Our target is the sporulation protein YabP from Bacillota, or possibly one domain of it: MEEKHINMNHRLVINDRERVSITGVSDVISFDTDIVMVETEMGTLTIKGAELHVNRLNLEKEELELDGQIESLEYNDGARYGSKGSFMSKLFG

Our starting binder is a 115-residue nanobody: QLQLVESGGGLVQAGGSMRLSCAASRNIGFYLAGWHRQAPGKQRELVAKILVTDTSYADSVKGRFTISRDNTKNTVYLQMNSLKVEDTAVYYCAAVRSGTGATYWGQGTQVTVSS

Here is the predicted structure of the unmutated complex.
């Protein structure tokens, strides 16, 4: 059985439309109970829903996990947020 | 409005340990939280910050300080080990919610490290 190499720079896994695991997360733009926005190398990812909870975040490993009622997921290439405007840089750069 | 109250500061000998607590008046689990310090005659500087489980530290404290949180108690902690005289400062807790520009600050707690 031949094992193929899989590019794991950005991966999005949705289980039961309620649990999401994401790799390749370079920054967090915003999160709240109805919206989570992150930067990936594949573009800005916007997740909309209800009762969203980010359970794990590790920006060194570029990993994020959330759960909730998922309504939509959208990538947007043209709406890049600069590092100066990112949530993670607001408090202290 | 969110209120932040620091505690746990005091006098400690170099090489010692101390844990600071920052009690929030409401749940801050969605906030970017952090610790700053200001030594006499110096600018306030970032020490550590935490969002959910993601943490980061100033180079001067890496390996010695650990930021953590307990959302059931609305509290953020700074565990300080291997303290040095140059860690002497007033330590401030800060927090900001996503989507706003406002930062909330505590009143500060004094940490004094004697040689």
């Amino acid at each position: 059985m031949e094992e193929k190499h899989i590019n794991m720079n950005h991966r999005l896994v949705i289980n039961d439309r309620e649990r999401v695991s994401i790799t390749g997360v370079s920054d967090v733009i915003s999160f709240d109970t109805d919206i989570v926005m992150v930067e990936t190398e594949m573009g800005t990812l916007t997740i909309k829903g209800a009762e969203l909870h980010v359970n794990r975040l590790n920006l060194e490993k570029e990993e994020l996990e959330l759960d909730g009622q998922i309504e939509s997921l959208e990538y947007n290439d043209g709406a890049r947020y600069g590092s100066k405007g990112s949530f993670m840089s607001k408090l202290f750069g | 409005q969110l209120q932040l109250v620091e505690s746990g500061g005091g006098l400690v000998q170099a090489g010692g340990s101390m844990r600071l607590s920052c009690a929030a008046s409401r749940n801050i689990g969605f906030y970017l939280a952090g610790w700053h310090r200001q030594a006499p005659g110096k600018q306030r500087e970032l020490v550590a910050k935490i969002l959910v489980t993601d943490t980061s530290y100033a180079d001067s404290v890496k390996g010695r300080f650990t930021i953590s949180r307990d959302n059931t108690k609305n509290t953020v902690y700074l565990q300080m080990n291997s303290l040095k005289v140059e860690d002497t400062a007033v330590y401030y807790c800060a927090a900001v919610r996503s989507g706003t520009g406002a930062t909330y600050w505590g009143q500060g707690t004094q940490v004094t490290v004697s040689s």

The site includes two stretches of target strand, Val28 to Asp32 and His53 to Asn58, their adjoining loops, and a hydrophobic helical patch of Phe87, Met88, Leu91 and Phe92. All our structures and binding outcomes are computed, and none is measured.

Numbering is sequential along each chain, with no antibody scheme. Substituted residues always belong to the binder, and their contact partners to the target. Each design is built on and compared with the best so far, the incumbent.

## Design 1

We begin in CDR1 with Ala33→Val, where alanine only grazes the target's Leu91. Its predicted standing is above the start, so it becomes the incumbent.

Valine also only grazes Leu91, but contacts appear elsewhere, including binder Lys49 against target Phe92. The larger side chain may help indirectly, by settling the loops.

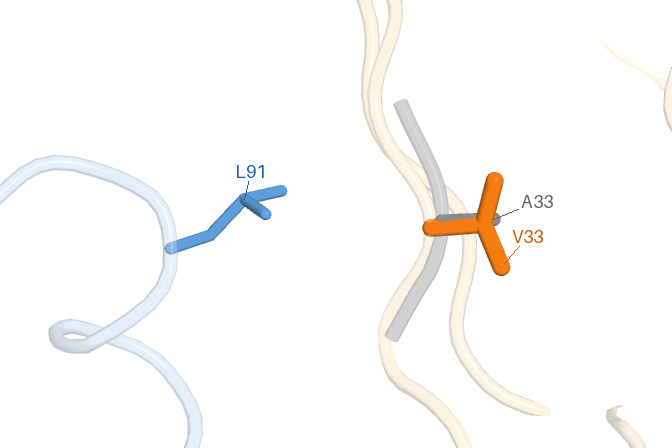
Ala33→Val beside Leu91, with the old side chain gray, the new one orange and the target's residues blue. Only one of the repeated predictions is pictured each time, with dashes for its possible hydrogen bonds; the text follows the consensus of the predictions, so the two can differ.

## Design 2

Next comes Tyr31→Thr/Thr103→Ser. The CDR1 tyrosine brushes Phe87, and the CDR3 threonine brushes Lys90 and Leu91. This binder underperforms the incumbent in predicted binding.

Neither smaller residue keeps a steady contact, and neighboring contacts rearrange. We cannot tell which substitution is responsible.

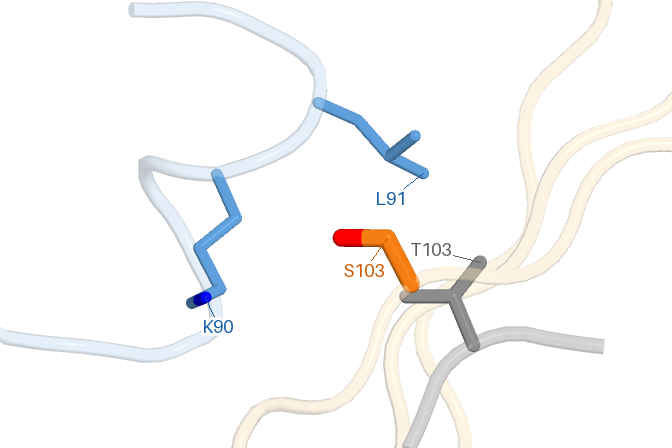
Thr103→Ser near the target's Lys90 and Leu91.

## Design 3

Thr53→Met changes a CDR2 residue that hydrogen-bonds to the backbone of Leu57. Once methionine is in, predicted affinity is far lower.

No reliable pose emerges. A plausible reason is that methionine lacks the short, hydroxyl-bearing side chain suited to an exposed strand edge.

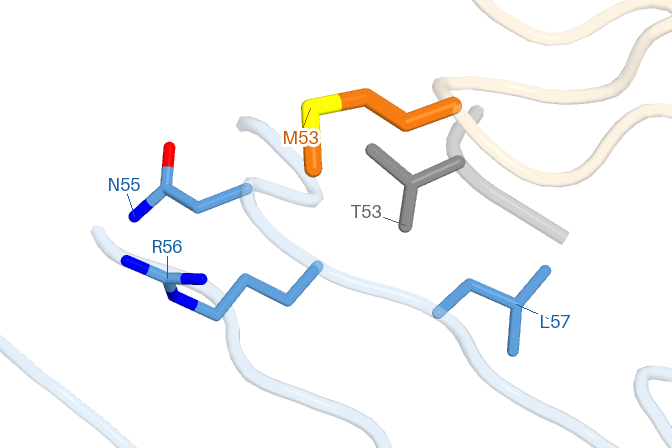
Thr53→Met by the target's Asn55, Arg56 and Leu57.

## Design 4

Staying in CDR2, take Lys49→Leu/Asp54→Ile. Lysine rests against Phe92. Aspartate lies along Leu57, Asn58 and Leu59, pairing backbones with Leu57 and hydrogen-bonding to the backbone of Leu59. The prediction puts this pair far below the incumbent.

The binder cannot be placed confidently. Removing a polar group beside the target's backbone may hurt, though either substitution could contribute.

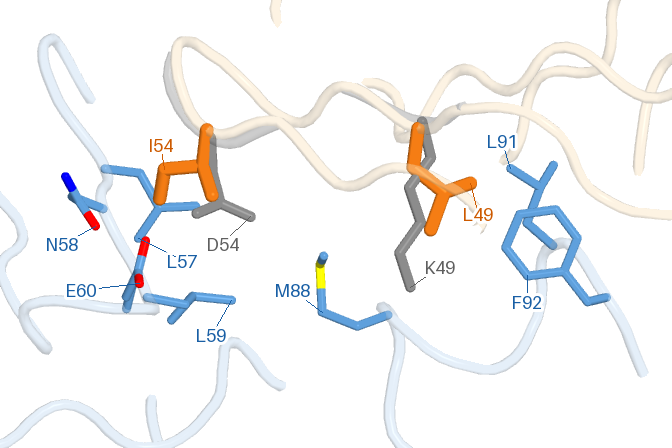
Lys49→Leu/Asp54→Ile overlaid on the earlier pose, near the target's Leu57, Leu59 and Phe92.

## Design 5

Leu51→Arg replaces a CDR2 leucine nestled among Val28, Phe31, Leu57, Phe87 and Met88. This binder is predicted to underperform the incumbent badly.

We get no trustworthy pose, probably because a long, charged side chain is costly to bury among hydrophobic ones.

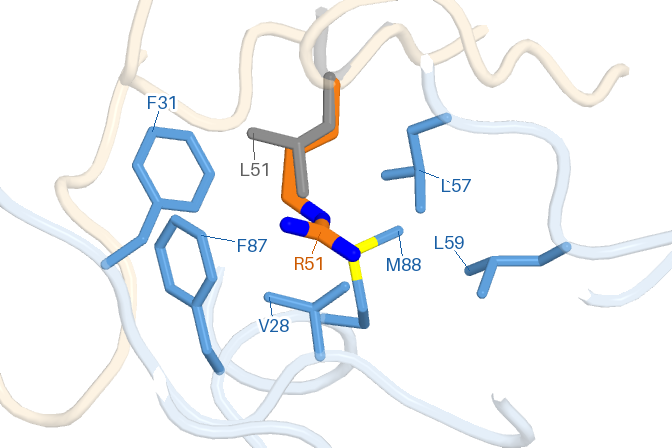
Leu51→Arg overlaid on the earlier pose, among the target's Val28, Phe31, Leu57 and Met88.

## Design 6

Now consider Asp54→Ile/Ser98→Leu. Aspartate holds the Leu57 to Leu59 stretch, while the CDR3 serine touches Ser30 and Phe87 and hydrogen-bonds to the backbone of Phe31. With both substitutions in, expected affinity drops sharply.

The pose is uncertain. Both sites lose polar side chains near target backbone, but their effects cannot be separated.

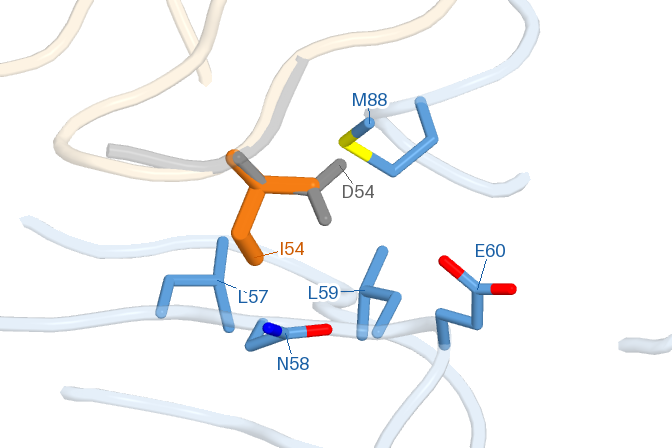
Asp54→Ile overlaid on the earlier pose, along the target's Leu57 to Glu60.

## Design 7

Ser98→Thr alters that same serine beside Ser30, Phe31 and Phe87. In predicted standing it beats the incumbent, and we carry it forward.

Threonine keeps the hydrogen bond and adds packing against Phe31, while binder Arg97 and Gly99 gain bonds to the target's backbone. Its extra methyl group may seat CDR3 more snugly along the strand.

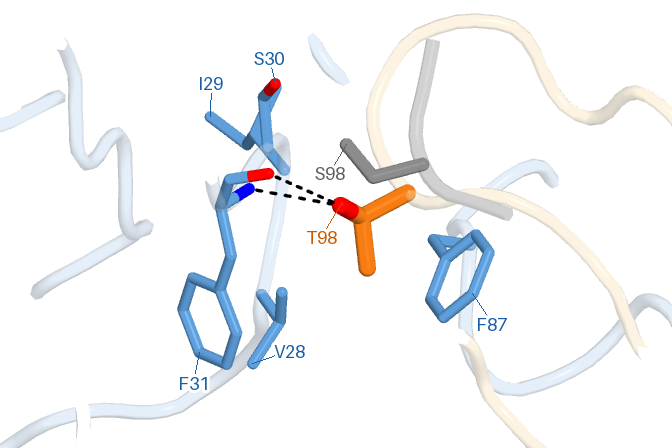
Ser98→Thr with the target's Val28 to Phe31 and Phe87.

## Design 8

Next door is Arg97→Glu. Arginine forms a salt bridge with Asp32 and hydrogen-bonds to the backbone of Phe31. This binder falls far short of the incumbent in modelled binding.

Glutamate makes neither interaction and merely skims Phe87. Its negative charge is probably unwelcome near the target's Asp32.

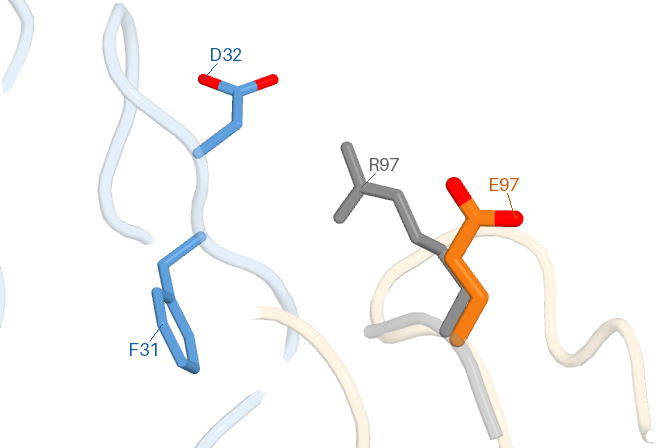
Arg97→Glu near the target's Phe31 and Asp32.

## Design 9

Ser56→Asp changes a CDR2 residue with no lasting target contact. Once it is in, predicted affinity is about the same, and the incumbent stays.

Aspartate makes no steady contact either, which likely explains the tolerance.

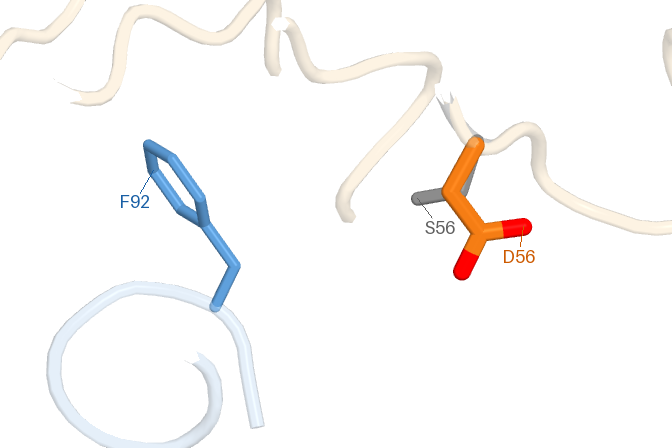
Ser56→Asp with the target's Phe92.

## Design 10

Leu51→Glu returns us to the leucine now touching Val28, Phe31, Leu57 and Met88. Its computed standing is far below the incumbent.

As with arginine, no convincing pose results. Together, the two suggest that this pocket rejects charge of either sign.

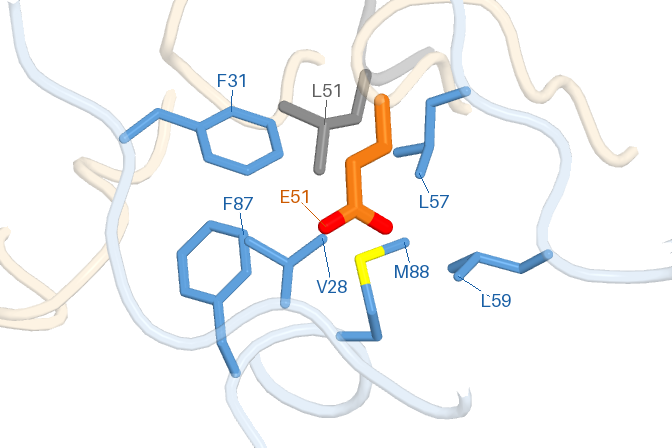
Leu51→Glu overlaid on the earlier pose, among the target's Val28, Phe31, Leu57 and Met88.

## Design 11

Val52→Asn replaces a CDR2 valine lying against Phe31 and the strand from Val54 to Leu57. This binder is expected to bind far more weakly than the incumbent.

Its placement is unresolved. Asparagine is similar in size, so its polarity or different shape may be the difficulty.

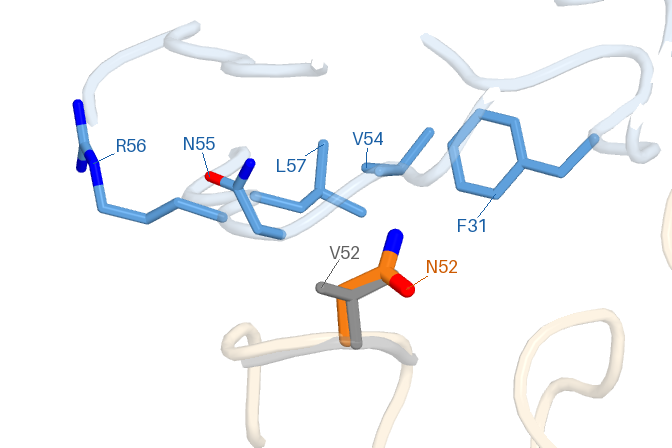
Val52→Asn overlaid on the earlier pose, by the target's Phe31 and Val54 to Leu57.

## Design 12

Asp54→Gln changes only the aspartate bonded to the backbones of Leu57 and Leu59. With glutamine in place, predicted affinity is much lower.

Glutamine keeps the bond to Leu59 and reaches Glu60, but loses backbone pairing with Leu57 and packing against Asn58 and Leu59. Its extra length may push the chains apart.

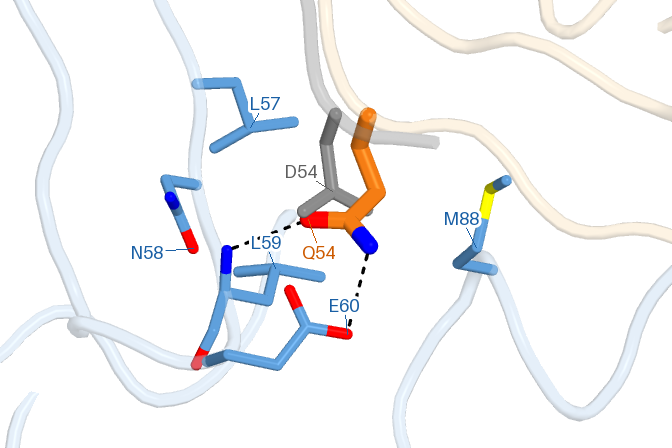
Asp54→Gln along the target's Leu57 to Glu60.

## Design 13

Phe30→Tyr/Thr98→Met involves two loops. The CDR1 phenylalanine covers Phe31, Asp32 and Thr33, while threonine contacts Ser30, Phe31 and Phe87. The prediction ranks this pair above the incumbent, so both substitutions go forward.

Tyrosine keeps the ring's contacts and adds hydrogen bonds to His53 and the backbone of Leu52. Methionine lies against Phe31 and Met88, and binder Gly99 switches its backbone pairing from Ile29 to Phe31. The new hydroxyl, the longer hydrophobic side chain or both may account for the gain.

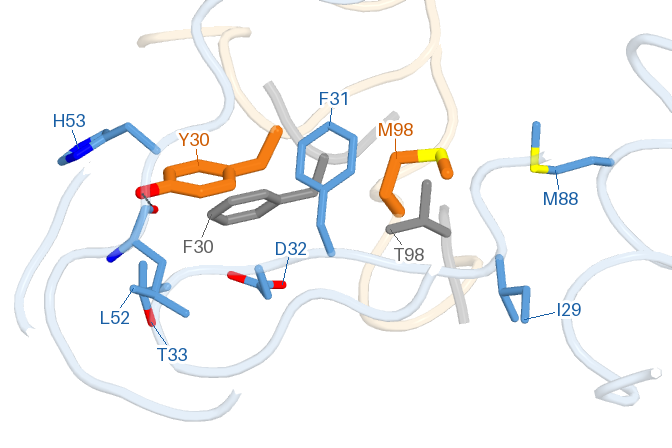
Phe30→Tyr/Thr98→Met with the target's Phe31, Leu52, His53 and Met88.

## Design 14

Arg97→Ser removes the arginine that pairs with Asp32. This binder roughly matches the incumbent in predicted binding, and we keep arginine.

Serine only brushes Phe87, while binder Met98 gains backbone pairing with Phe31. The salt bridge appears dispensable in this setting.

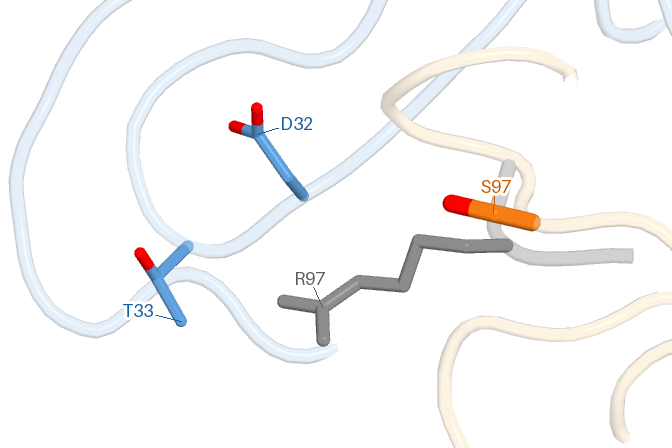
Arg97→Ser near the target's Asp32 and Thr33.

## Design 15

Arg97→Asp replaces the same partner of Asp32. Once aspartate is in, computed affinity is far lower.

It makes no steady contact, and binder Tyr30 loses its hold on Asp32, Thr33 and Leu52. Since serine is tolerated and both acids fare badly, repulsion is a likelier explanation than the missing salt bridge.

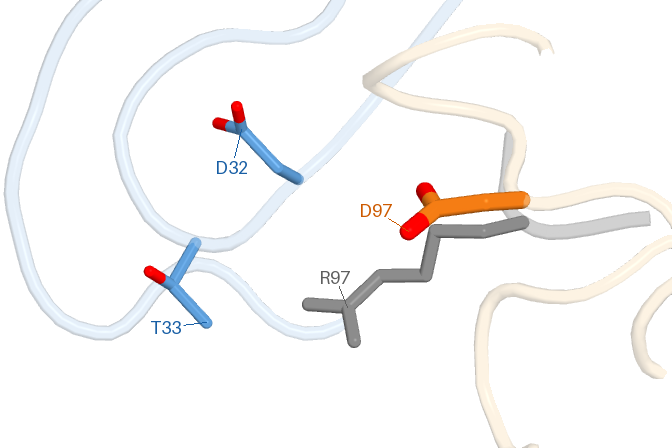
Arg97→Asp near the target's Asp32 and Thr33.

## Design 16

Asp54→Glu/Arg97→Met changes both the aspartate on Leu57 and Leu59 and the arginine on Asp32. Its predicted standing is far behind the incumbent.

Methionine just grazes Phe87. Glutamate keeps the bond to Leu59 but, like glutamine, loses backbone pairing with Leu57. That points again to length, although methionine may share the blame.

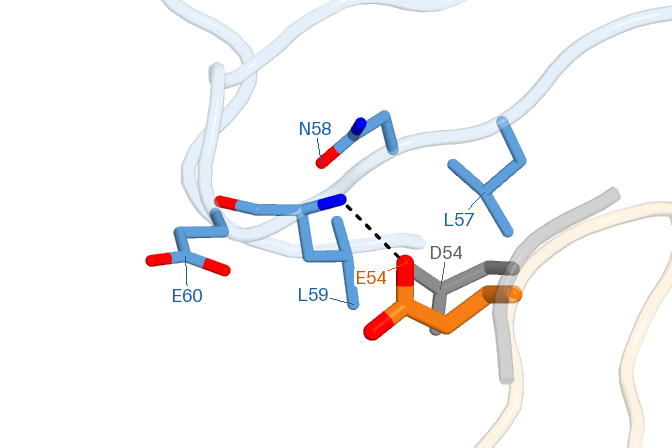
Asp54→Glu along the target's Leu57 to Glu60.

## Design 17

Val52→His revisits the valine between Phe31 and the Val54 to Leu57 strand. This binder greatly underperforms the incumbent in modelled binding.

No dependable pose is found. Histidine is bulkier and, like asparagine, more polar, suggesting that this spot needs a compact hydrophobic residue.

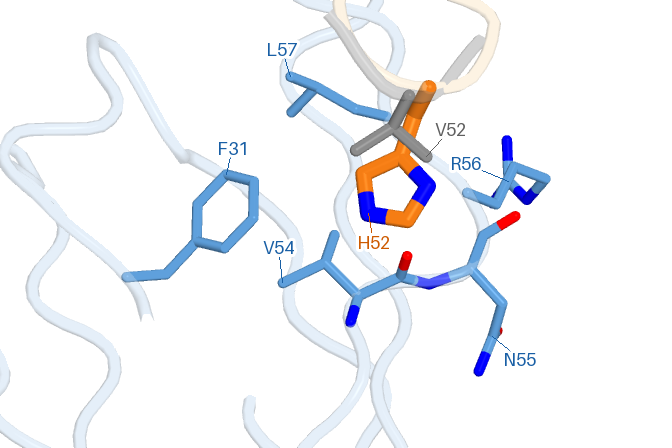
Val52→His overlaid on the earlier pose, by the target's Phe31 and Val54 to Leu57.

## Design 18

Gly29→Asn/Gly99→Glu replaces a CDR1 glycine that skims Phe31 and a CDR3 glycine that pairs with its backbone. With these in, expected affinity is lower.

Asparagine lightly touches Phe31 and His53. Glutamate loses the backbone pairing and sits near the target's Asp32 and Asp34, so repulsion is plausible, though neither substitution is tested alone.

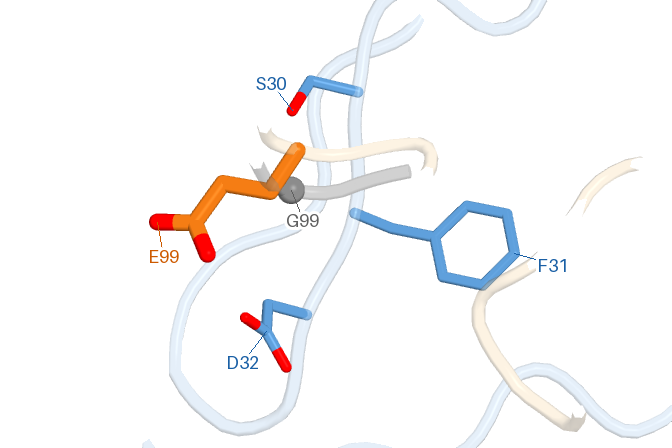
Gly99→Glu beside the target's Ser30, Phe31 and Asp32.

## Design 19

Gly101→Ala adds a methyl group to a CDR3 residue in faint contact with Phe87. The prediction places it far below the incumbent.

Alanine has no steady target contact. Binder Leu51 and Met98 gain some packing, but Val96 loses target Phe87 and Gly99 loses its pairing with target Phe31. Direct contacts do not explain so large a drop; perhaps the loop needs a bend that glycine permits.

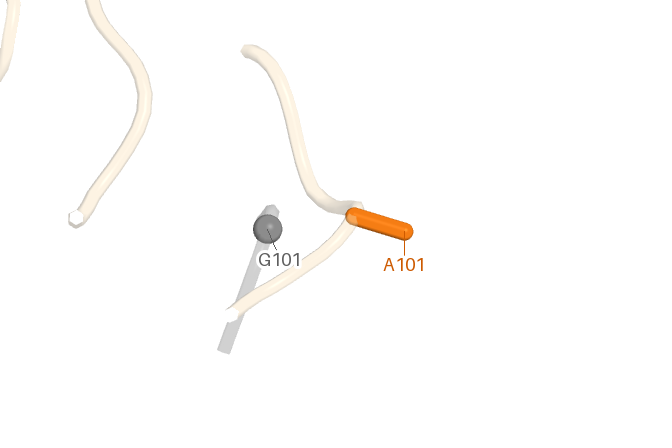
Gly101→Ala, with the old binder overlaid on the new pose and no target residue close enough to draw.

## What this target wants

The best design overall is Design 13, which differs from the start by Phe30→Tyr/Ala33→Val/Ser98→Met. It is predicted to bind far better than the start, with a confidently modelled interface.

Its sequence is: QLQLVESGGGLVQAGGSMRLSCAASRNIGYYLVGWHRQAPGKQRELVAKILVTDTSYADSVKGRFTISRDNTKNTVYLQMNSLKVEDTAVYYCAAVRMGTGATYWGQGTQVTVSS

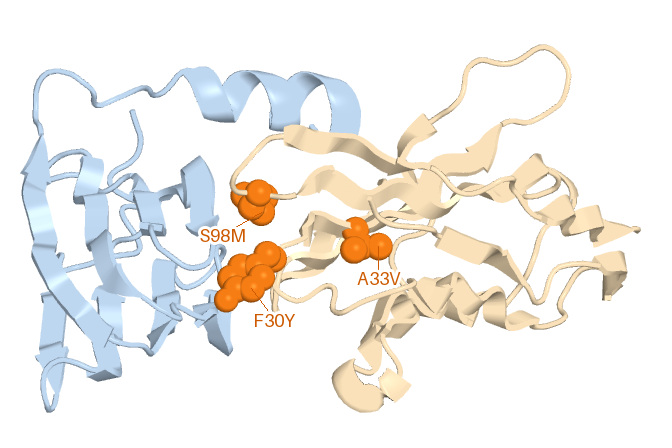
The final complex, with the target pale blue, the binder pale orange and side chains that differ from the start as orange spheres.

The predictions favor a CDR2 that fits closely against the target's strands: hydrophobic Leu51 and compact Val52 beside target Phe31 and Leu57, then short, polar Thr53 and Asp54 along the target's backbone. On the target's helical patch, the modelled contacts include binder Leu32, Leu46, Lys49 and Val96, though none is varied alone.

In the binder's other loops, the predictions favor valine at 33, glycine at 101, and tyrosine at 30 together with methionine at 98. Position 97 accepts arginine or serine. They argue against charge at 51, polar residues at 52, longer side chains at 53 and 54, and acids at 97, and possibly 99, close to the target's Asp32.